# Reshaping a helical minibinder against an *Aeromonas* NadR/Ttd14 AAA domain-containing protein

The target is a NadR/Ttd14 AAA domain-containing protein from *Aeromonas*; the chain used here may be one domain of it. Its family belongs to the P-loop proteins, which typically bind nucleotides.

Target sequence: MRIGICGAHRTGKTTLARALAESTGLTLMDAGVSAVFRELGLEPSRTLSFADRMRVQDAILAKYLDLMAGAENVIIDRTPIDFIGYLLADLNQDHYQEEGASQWVVEYIERCIEVARQTMSLIVFVSPGIPLEMAEGKGLVDPGYIRGVNWLMRGALVDSGVTYGYLPPSYTDLDMRREWVEAMLQLRFQFKALKPKK

The binder is an 82-residue helical minibinder.

Starting binder sequence: MSEFSEIQKNFFKYIDDDDDDEEFYNGLKKLFNVMKRHIEKKYKKKGDKEEAEKRLEKLRKEFEEAFEEYKKLKKELKKKKQ

Computed backbone of the complex, before any changes:
């Protein structure tokens, strides 16, 4: 059983993932996106060159595949669908003018979808449900950016063919969110090898 | 679109002819209870008891229809094995 928690930042996704790991006994994993940036000596930025963007995205997907190799009974925070969403949100028209950029983007999206199909048993999608506040000096917390990432991820998820549960945005209470996902897990896996730890 | 239609689309492909009907029902009921609680909370704040009752009755019917569809599909799977 491999469960992915997908969604933009500032949605409570990580808090939900932690709560689910505790209630189910599944192992909590992190895709390690920030670690990839540090290993490459790069900062998360919408102003990264296209070449640096390709390096980071390829490294993130490679790390994800390494983490998922032999992984069983896990909840992973971030999925290949997340990688698509942030890539597309961070690209701009200058990036698409680079030679080979459009072809690389198309192929990367297709590979992320294929990897999601191969590695994920269920993806839980968490959308923004709590009003977002602009944080002074923190551009990545911009409500417009977060909503854009959300819609890009949702579109990729719908087209992915991976089994998914869409957490209703109005479910903002952690216990209600957790119970919703637990019901989805029961319906997906109720009668196959794995049961919740509780 | 029914609130249970995405559940049927995404999860009913995993039904097996030897699944336990009570366990499946309990899984659907968990989902129904979360949805029910959300409706009750939303319409309690609005003070619209009549609308809440309408939405809850619709949800109950959709839940029952989803379980009937499960039983139908399970019966079809058993028939194929014969």
């Amino acid at each position: 059983m491999r469960i992915g928690i997908c969604g933009a930042h500032r949605t409570g996704k990580t808090t939900l993932a932690r709560a689910l790991a505790e209630s189910t006994g599944l192992t909590l994993m992190d895709a390690g996106v920030s670690a990839v940036f540090r290993e490459l000596g790069l900062e998360p930025s919408r102003t990264l060159s296209f070449a640096d963007r390709m390096r980071v995205q390829d490294a993130i997907l490679a790390k994800y595949l390494d983490l998922m190799a032999g992984a069983e009974n896990v909840i992973i925070d971030r999925t290949p669908i997340d990688f698509i969403g942030y890539l597309l949100a961070d690209l701009n028209q200058d990036h698409y003018q680079e030679e080979g950029a459009s072809q690389w983007v198309v192929e990367y999206i297709e590979r992320c979808i294929e990897v999601a199909r191969q590695t994920m048993s269920l993806i839980v999608f968490v959308s923004p449900g709590i009003p977002l506040e602009m944080a002074e000096g923190k551009g990545l917390v911009d409500p417009g950016y977060i909503r854009g990432v959300n819609w890009l991820m949702r579109g990729a998820l719908v087209d992915s063919g991976v089994t998914y549960g869409y957490l209703p945005p109005s479910y903002t209470d952690l216990d209600m969110r957790r119970e919703w996902v637990e019901a989805m897990l029961q319906l997906r896996f109720q009668f196959k090898a794995l049961k919740p730890k509780k | 679109m029914s609130e249970f239609s995405e559940i049927q689309k995404n999860f009913f492909k995993y039904i097996d002819d030897d699944d336990d009907d009570e366990e499946f029902y309990n899984g659907l009921k968990k989902l129904f209870n979360v949805m029910k609680r959300h409706i009750e909370k939303k319409y309690k704040k609005k003070g619209d008891k009549e609308e809440a009752e309408k939405r809850l009755e619709k949800l109950r019917k959709e839940f029952e229809e989803a379980f009937e569809e499960y039983k139908k599909l399970k019966k079809e799977l058993k028939k194929k094995k014969q």

The site on the target has a greasy centre and a polar rim. Trp180, Ala183, Met184 and Leu187 supply helical, mostly nonpolar surface, with Glu179, Glu182, Gln186 and Arg188 among them. Around these lie Leu122, the stretch from Thr163 to Tyr166, a loop containing Pro168, Ser170 and Tyr171, and a second loop from Gln190 to Lys192.

The binder meets this surface with its first two helices. On helix 1, the binder's Phe11 sits against Leu122, Thr163, Met184 and Arg188 of the target, while Asn10 and Tyr14 reach Tyr164 and Thr163. On helix 2, Phe24 and Leu28 cover the target's Leu187, Val34 meets Tyr171, Glu179 and Trp180, and Arg37 forms a salt bridge with Glu179.

The structures and the outcomes are all computational: every gain, loss or tie below is a computed estimate, not a laboratory measurement.

## N10Q

The first candidate changes one residue on helix 1. In the starting design, the binder's Asn10 uses its side chain to hydrogen-bond the backbone of the target's Tyr164. Glutamine has the same amide group on a chain one carbon longer.

The candidate is superior by the score, and N10Q is carried into the working design. Gln10 keeps the hydrogen bond and now also rests against Tyr164. The extra length probably helps by adding contact without giving up the polar one.

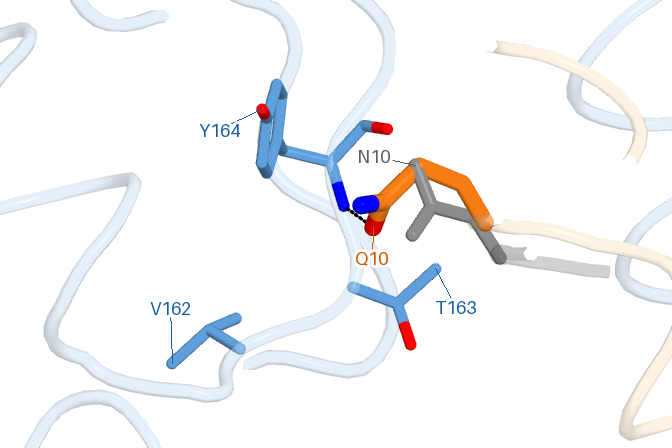
Close-up of N10Q beside the target's Val162, Thr163 and Tyr164, with the old side chain in gray, the new one in orange and the target's residues in blue. These views use one predicted model apiece and draw its polar contacts as dashes; the text counts only contacts that most of the models share.

## H38F

This change is on helix 2, where the binder's His38 hydrogen-bonds the target's Ser170 and lies against Ser170, Tyr171 and Met176. Phenylalanine keeps an aromatic ring but cannot make that hydrogen bond.

The score barely separates the two, so the working design keeps His38. Phe38 touches the same three target residues, and Glu23, elsewhere on the binder, picks up a hydrogen bond to Gln186. Perhaps the retained ring contact offsets the lost polar one.

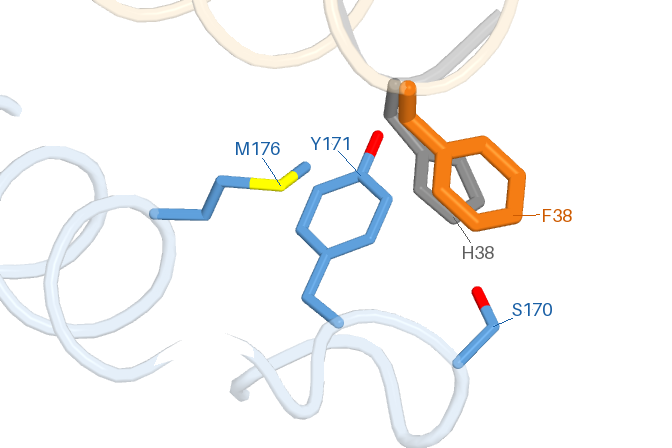
Close-up of H38F with the target's Ser170, Tyr171 and Met176.

## E6G + K13H + K30R

Three changes arrive together. On helix 1, the binder's Glu6 hydrogen-bonds the target's Tyr164 and Lys13 hydrogen-bonds Thr163. On helix 2, Lys30 lies against Ala183 and Gln186. Glycine removes the side chain at 6, histidine shortens the reach at 13, and arginine keeps the positive charge at 30.

The result is a large predicted loss, and none of the three is kept. The model no longer places the binder reliably, so new contacts cannot be read from it. Losing two polar side chains on helix 1 may contribute, but the combination does not show which change does the damage.

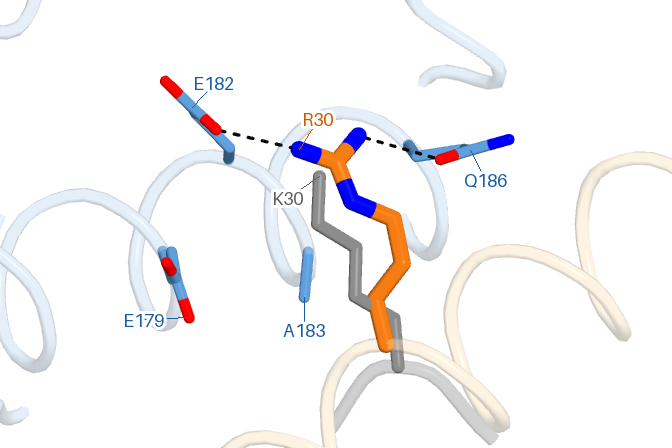
Close-up of K30R with the target's Glu179, Glu182, Ala183 and Gln186.

## I7L + E23V + L31A

This candidate also makes three changes. The binder's Ile7 only grazes the target's Trp180, Met184 and Leu187; Glu23 sits against Phe191; and Leu31 presses on Trp180 and Ala183. The first change swaps one branched nonpolar side chain for another, the second replaces a charge with a small nonpolar group, and the third trims leucine to alanine.

By the score this is far superior, and all three changes enter the working design. Leu7 now makes firm contact with Trp180 and Leu187, Val23 meets Gln190, and the smaller Ala31 still touches Trp180. Nearby, the backbone of the binder's Asp20 hydrogen-bonds Gln190, and Lys30 reaches Glu182. A better nonpolar fit around Trp180 is a reasonable inference, though the gain belongs to the set and cannot be divided among its members.

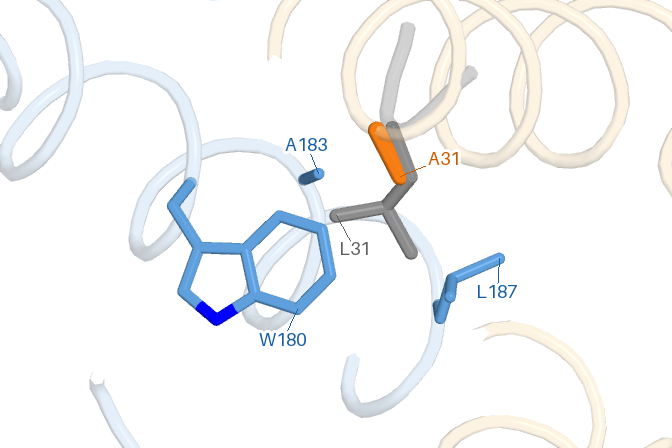
Close-up of L31A with the target's Trp180, Ala183 and Leu187.

## M35E

On helix 2, the binder's Met35 lies against the target's Trp180. Glutamate gives up a flexible nonpolar chain for a charged one that can accept hydrogen bonds.

The candidate brings a predicted gain, and M35E joins the working design. Glu35 hydrogen-bonds the target's Tyr171, while the binder's Glu3, on helix 1, now rests on Pro168 and Trp180. The likely benefit is a polar partner for Tyr171 at a spot where a nonpolar side chain is not essential.

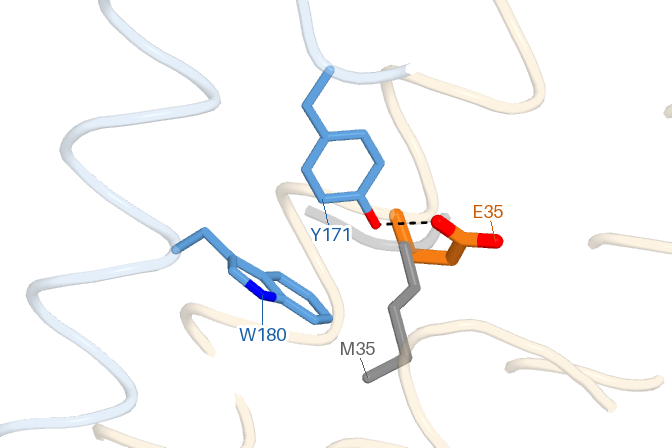
Close-up of M35E with the target's Tyr171 and Trp180.

## E3D + F4W + G27T

Here Glu3 of the binder touches the target's Pro168, Tyr171 and Trp180. Phe4 has only slight contact with Trp180, and Gly27 skims Ala183, Gln186 and Leu187. The changes shorten an acid, enlarge an aromatic ring and add a branched polar side chain to helix 2.

The outcome is a severe predicted loss, and the working design stays as it was. Asp3 holds no steady contact and Trp4 adds little. Thr27 does gain contact with Ala183 and Leu187 and a hydrogen bond to Gln186, but Leu7 loses Leu187, and Phe11 loses Leu122 and Arg188. One plausible reading is that the added bulk disturbs the nonpolar fit, although the three changes cannot be separated.

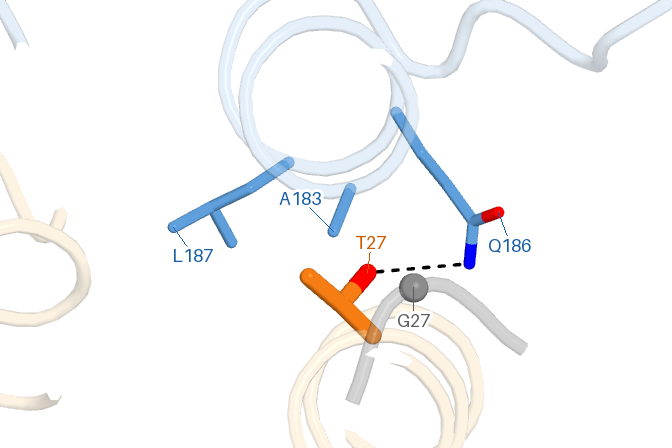
Close-up of G27T with the target's Ala183, Gln186 and Leu187.

## H38F in the current background

The same change is now made in a different setting. The binder's His38 still lies against the target's Ser170, Tyr171 and Met176, but its hydrogen bond to Ser170 is no longer seen.

Once more the score hardly moves, and His38 remains. Phe38 covers the same three residues. Both rings seem to serve equally well here, which suggests that shared aromatic contact matters more than the histidine's polarity.

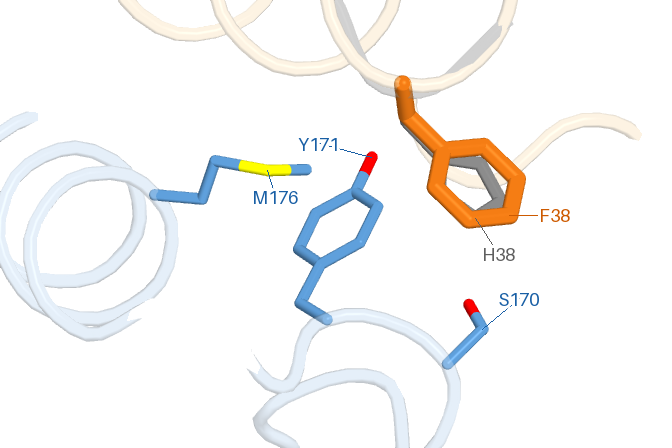
Close-up of H38F in the current background, with the target's Ser170, Tyr171 and Met176.

## Y14F

On helix 1, the binder's Tyr14 hydrogen-bonds the target's Thr163 and rests against both Thr163 and Arg188. Phenylalanine removes only the hydroxyl.

The candidate is on a par with the working design, which keeps Tyr14. Phe14 retains both packing contacts and loses the hydrogen bond. That bond therefore appears to add little to the prediction while the ring stays in place.

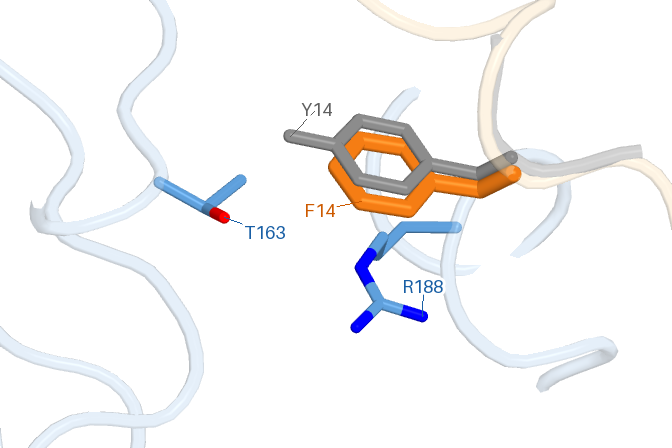
Close-up of Y14F with the target's Thr163 and Arg188.

## E3Y + K30Y + E35R

In the working design, the binder's Glu3 touches the target's Pro168, Tyr171 and Trp180. Lys30 forms a salt bridge with Glu182 and also meets Glu179 and Ala183, while Glu35 hydrogen-bonds Tyr171. The changes place tyrosine at 3 and 30 and reverse the charge at 35.

This candidate is far inferior by the score and is set aside. The whole binder shifts on the target. Tyr3 keeps only Trp180, Tyr30 meets Glu182, Ala183 and Gln186, and Arg35 makes slight contact with Met176. Phe11 loses Leu122, and Tyr14 loses its bond to Thr163. Removing the acid at 35 costs the bond to Tyr171, but with three changes and a moved pose, no single cause can be assigned.

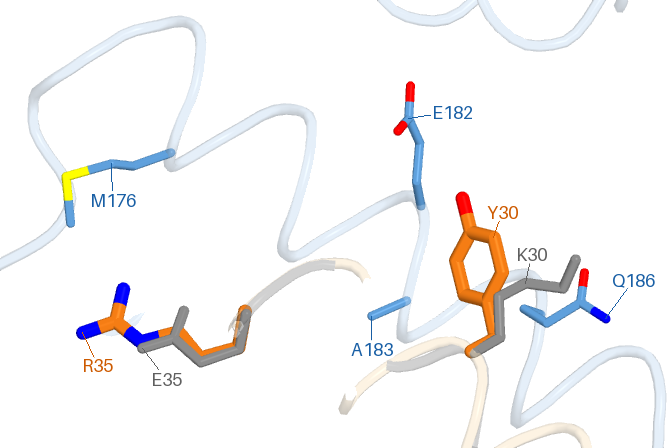
Close-up of K30Y and E35R, with the old binder laid onto the new pose, and the target's Met176, Glu182, Ala183 and Gln186.

## E3N

This candidate tests position 3 by itself. The binder's Glu3 lies against the target's Pro168, Tyr171 and Trp180; asparagine is shorter and uncharged.

The predicted difference is negligible, and Glu3 stays. Asn3 touches all three of the same residues, so a negative charge does not seem necessary here.

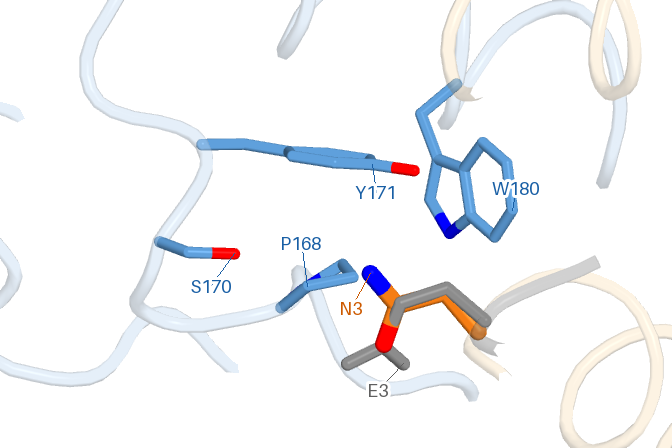
Close-up of E3N with the target's Pro168, Ser170, Tyr171 and Trp180.

## E3D + F24L + L28N

Again Glu3 covers Pro168, Tyr171 and Trp180 of the target, while the binder's Phe24 and Leu28, on helix 2, both sit against Leu187. The changes shorten the acid, replace an aromatic ring with leucine and put a polar amide where leucine was.

A large predicted loss follows, and nothing is carried forward. Asp3 keeps Pro168 and Trp180 but not Tyr171, Leu24 still meets Leu187, and Asn28 scarcely reaches it. Leu7 gains contact with Met184. Placing a polar group against Leu187 is a likely weakness, but the shared trial leaves that unproven.

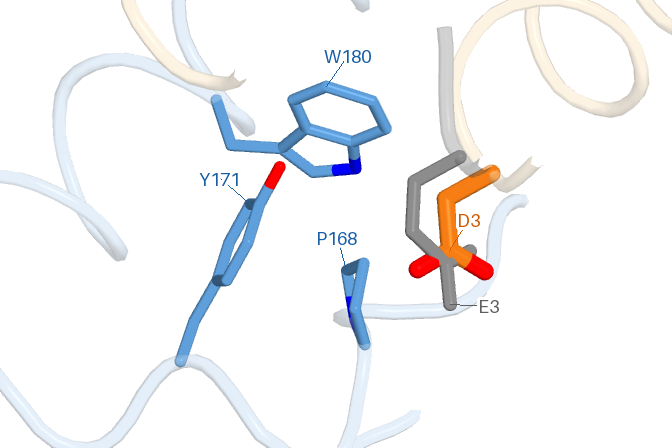
Close-up of E3D with the target's Pro168, Tyr171 and Trp180.

## K30G

The binder's Lys30 has its salt bridge with the target's Glu182 and contacts with Glu179 and Ala183. Glycine removes the entire side chain.

The score stays about level, and Lys30 is retained. Gly30 has only faint contact with Ala183. The salt bridge looks dispensable in this prediction, perhaps because charge pairs at protein surfaces often add little net stability.

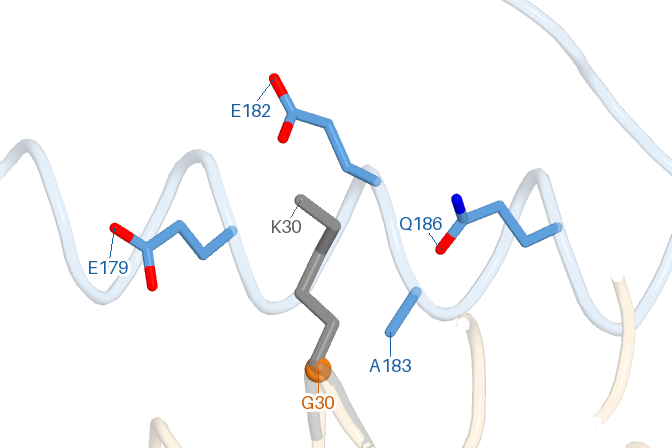
Close-up of K30G with the target's Glu179, Glu182, Ala183 and Gln186.

## E3Y + Q10W + D19N

The binder's Glu3 touches the target's Pro168, Tyr171 and Trp180, Gln10 hydrogen-bonds the backbone of Tyr164, and Asp19, in the loop between the helices, rests on Gln190. Two changes bring in large aromatics; the third neutralizes an acid.

The candidate is inferior by the score, and the working design is unchanged. Tyr3 and Asn19 keep the earlier contacts. Trp10 keeps its hydrogen bond and spreads over Leu122, Tyr164, Met184 and Arg188, yet Phe11 loses Leu122 and Met184, and Tyr14 loses its bond to Thr163. The bulky tryptophan may be displacing its neighbour, though the other changes share the trial.

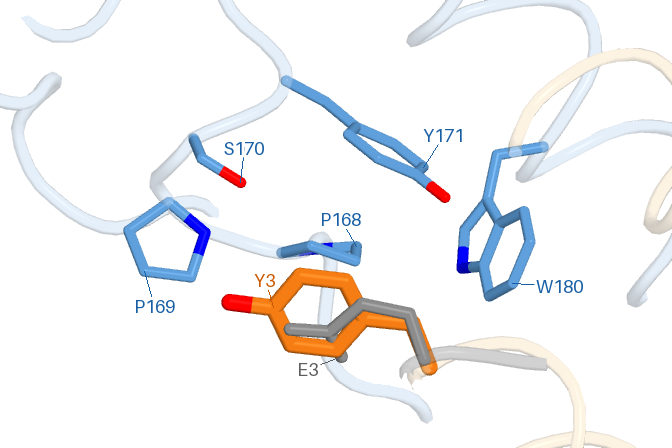
Close-up of E3Y with the target's Pro168, Pro169, Ser170, Tyr171 and Trp180.

## A31E

On helix 2, the binder's small Ala31 lies against the target's Trp180. Glutamate is larger and charged.

This single change brings a drastic predicted loss and is not adopted. Glu31 sits against Met184 instead. Glu3 loses Pro168 and Trp180, Leu7 loses Leu187, and Phe11 gains Thr163. A charged, bulkier side chain probably suits this nonpolar patch poorly.

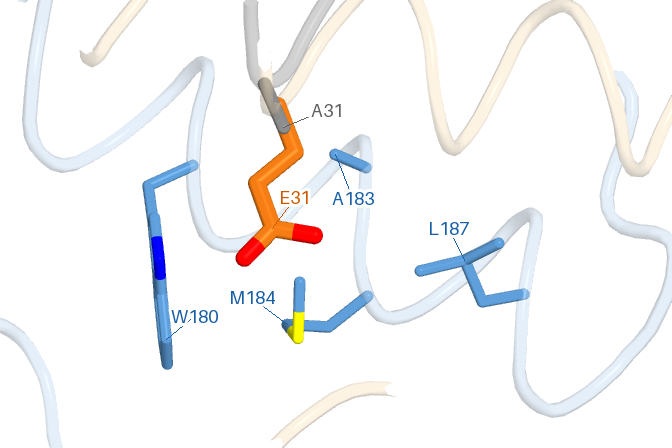
Close-up of A31E with the target's Trp180, Ala183, Met184 and Leu187.

## Y14E

The binder's Tyr14 again offers its ring to the target's Thr163 and Arg188 and its hydrogen bond to Thr163. Glutamate replaces the ring with a negative charge.

The change gives a predicted loss, so Tyr14 stays. Glu14 forms a salt bridge with Arg188 but loses Thr163, while Leu7 gains Met184. The new charge pair apparently does not make up for the missing aromatic surface.

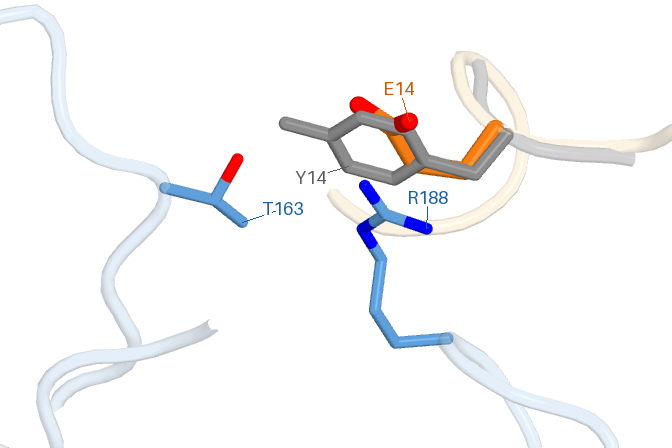
Close-up of Y14E with the target's Thr163 and Arg188.

## The final design

The best design overall is the one reached with M35E. It carries I7L, N10Q, E23V, L31A and M35E, and is far superior to the starting design by the score.

Final binder sequence: MSEFSELQKQFFKYIDDDDDDEVFYNGLKKAFNVEKRHIEKKYKKKGDKEEAEKRLEKLRKEFEEAFEEYKKLKKELKKKKQ

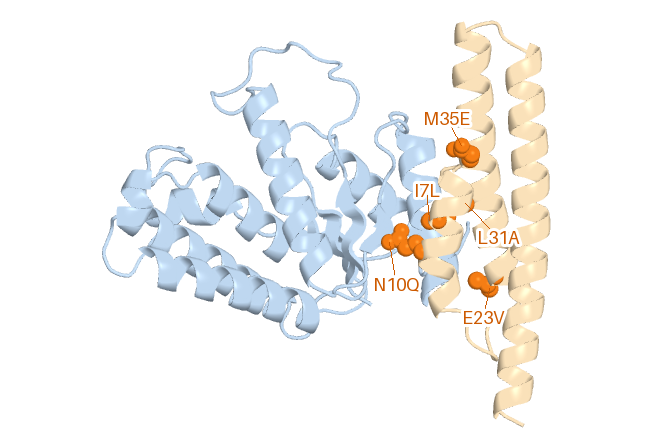
The whole final complex, with the target in pale blue, the binder in pale orange and the side chains that differ from the start as orange spheres.

## What this target wants from a binder

The predictions favor a nonpolar core over the target's Trp180, Met184 and Leu187. Leucine at 7, phenylalanine at 11 and 24, and leucine at 28 form much of it. Position 31 favors a small nonpolar residue: alanine belongs to the most improved set, and glutamate there is heavily penalized. Polar residues at 28 are best avoided, though asparagine was tried only alongside other changes.

Around that core, the predictions favor a side chain at 10 that reaches the backbone of Tyr164 without crowding Phe11; glutamine does this, while tryptophan fares worse in a combination. Position 14 wants an aromatic ring, with or without a hydroxyl, and not glutamate. Position 35 favors glutamate, which can bond to Tyr171; arginine appears only in a losing combination. Position 38 accepts histidine or phenylalanine.

Other positions are more forgiving. Glutamate and asparagine do equally well at 3, while aspartate and tyrosine appear only in losing combinations. Lysine at 30 can even become glycine at no clear predicted cost. Val34 and Arg37 contact the target in the final model but were never varied, so their importance remains open. The broader lesson is that a new contact is worth little if it disturbs the nonpolar core.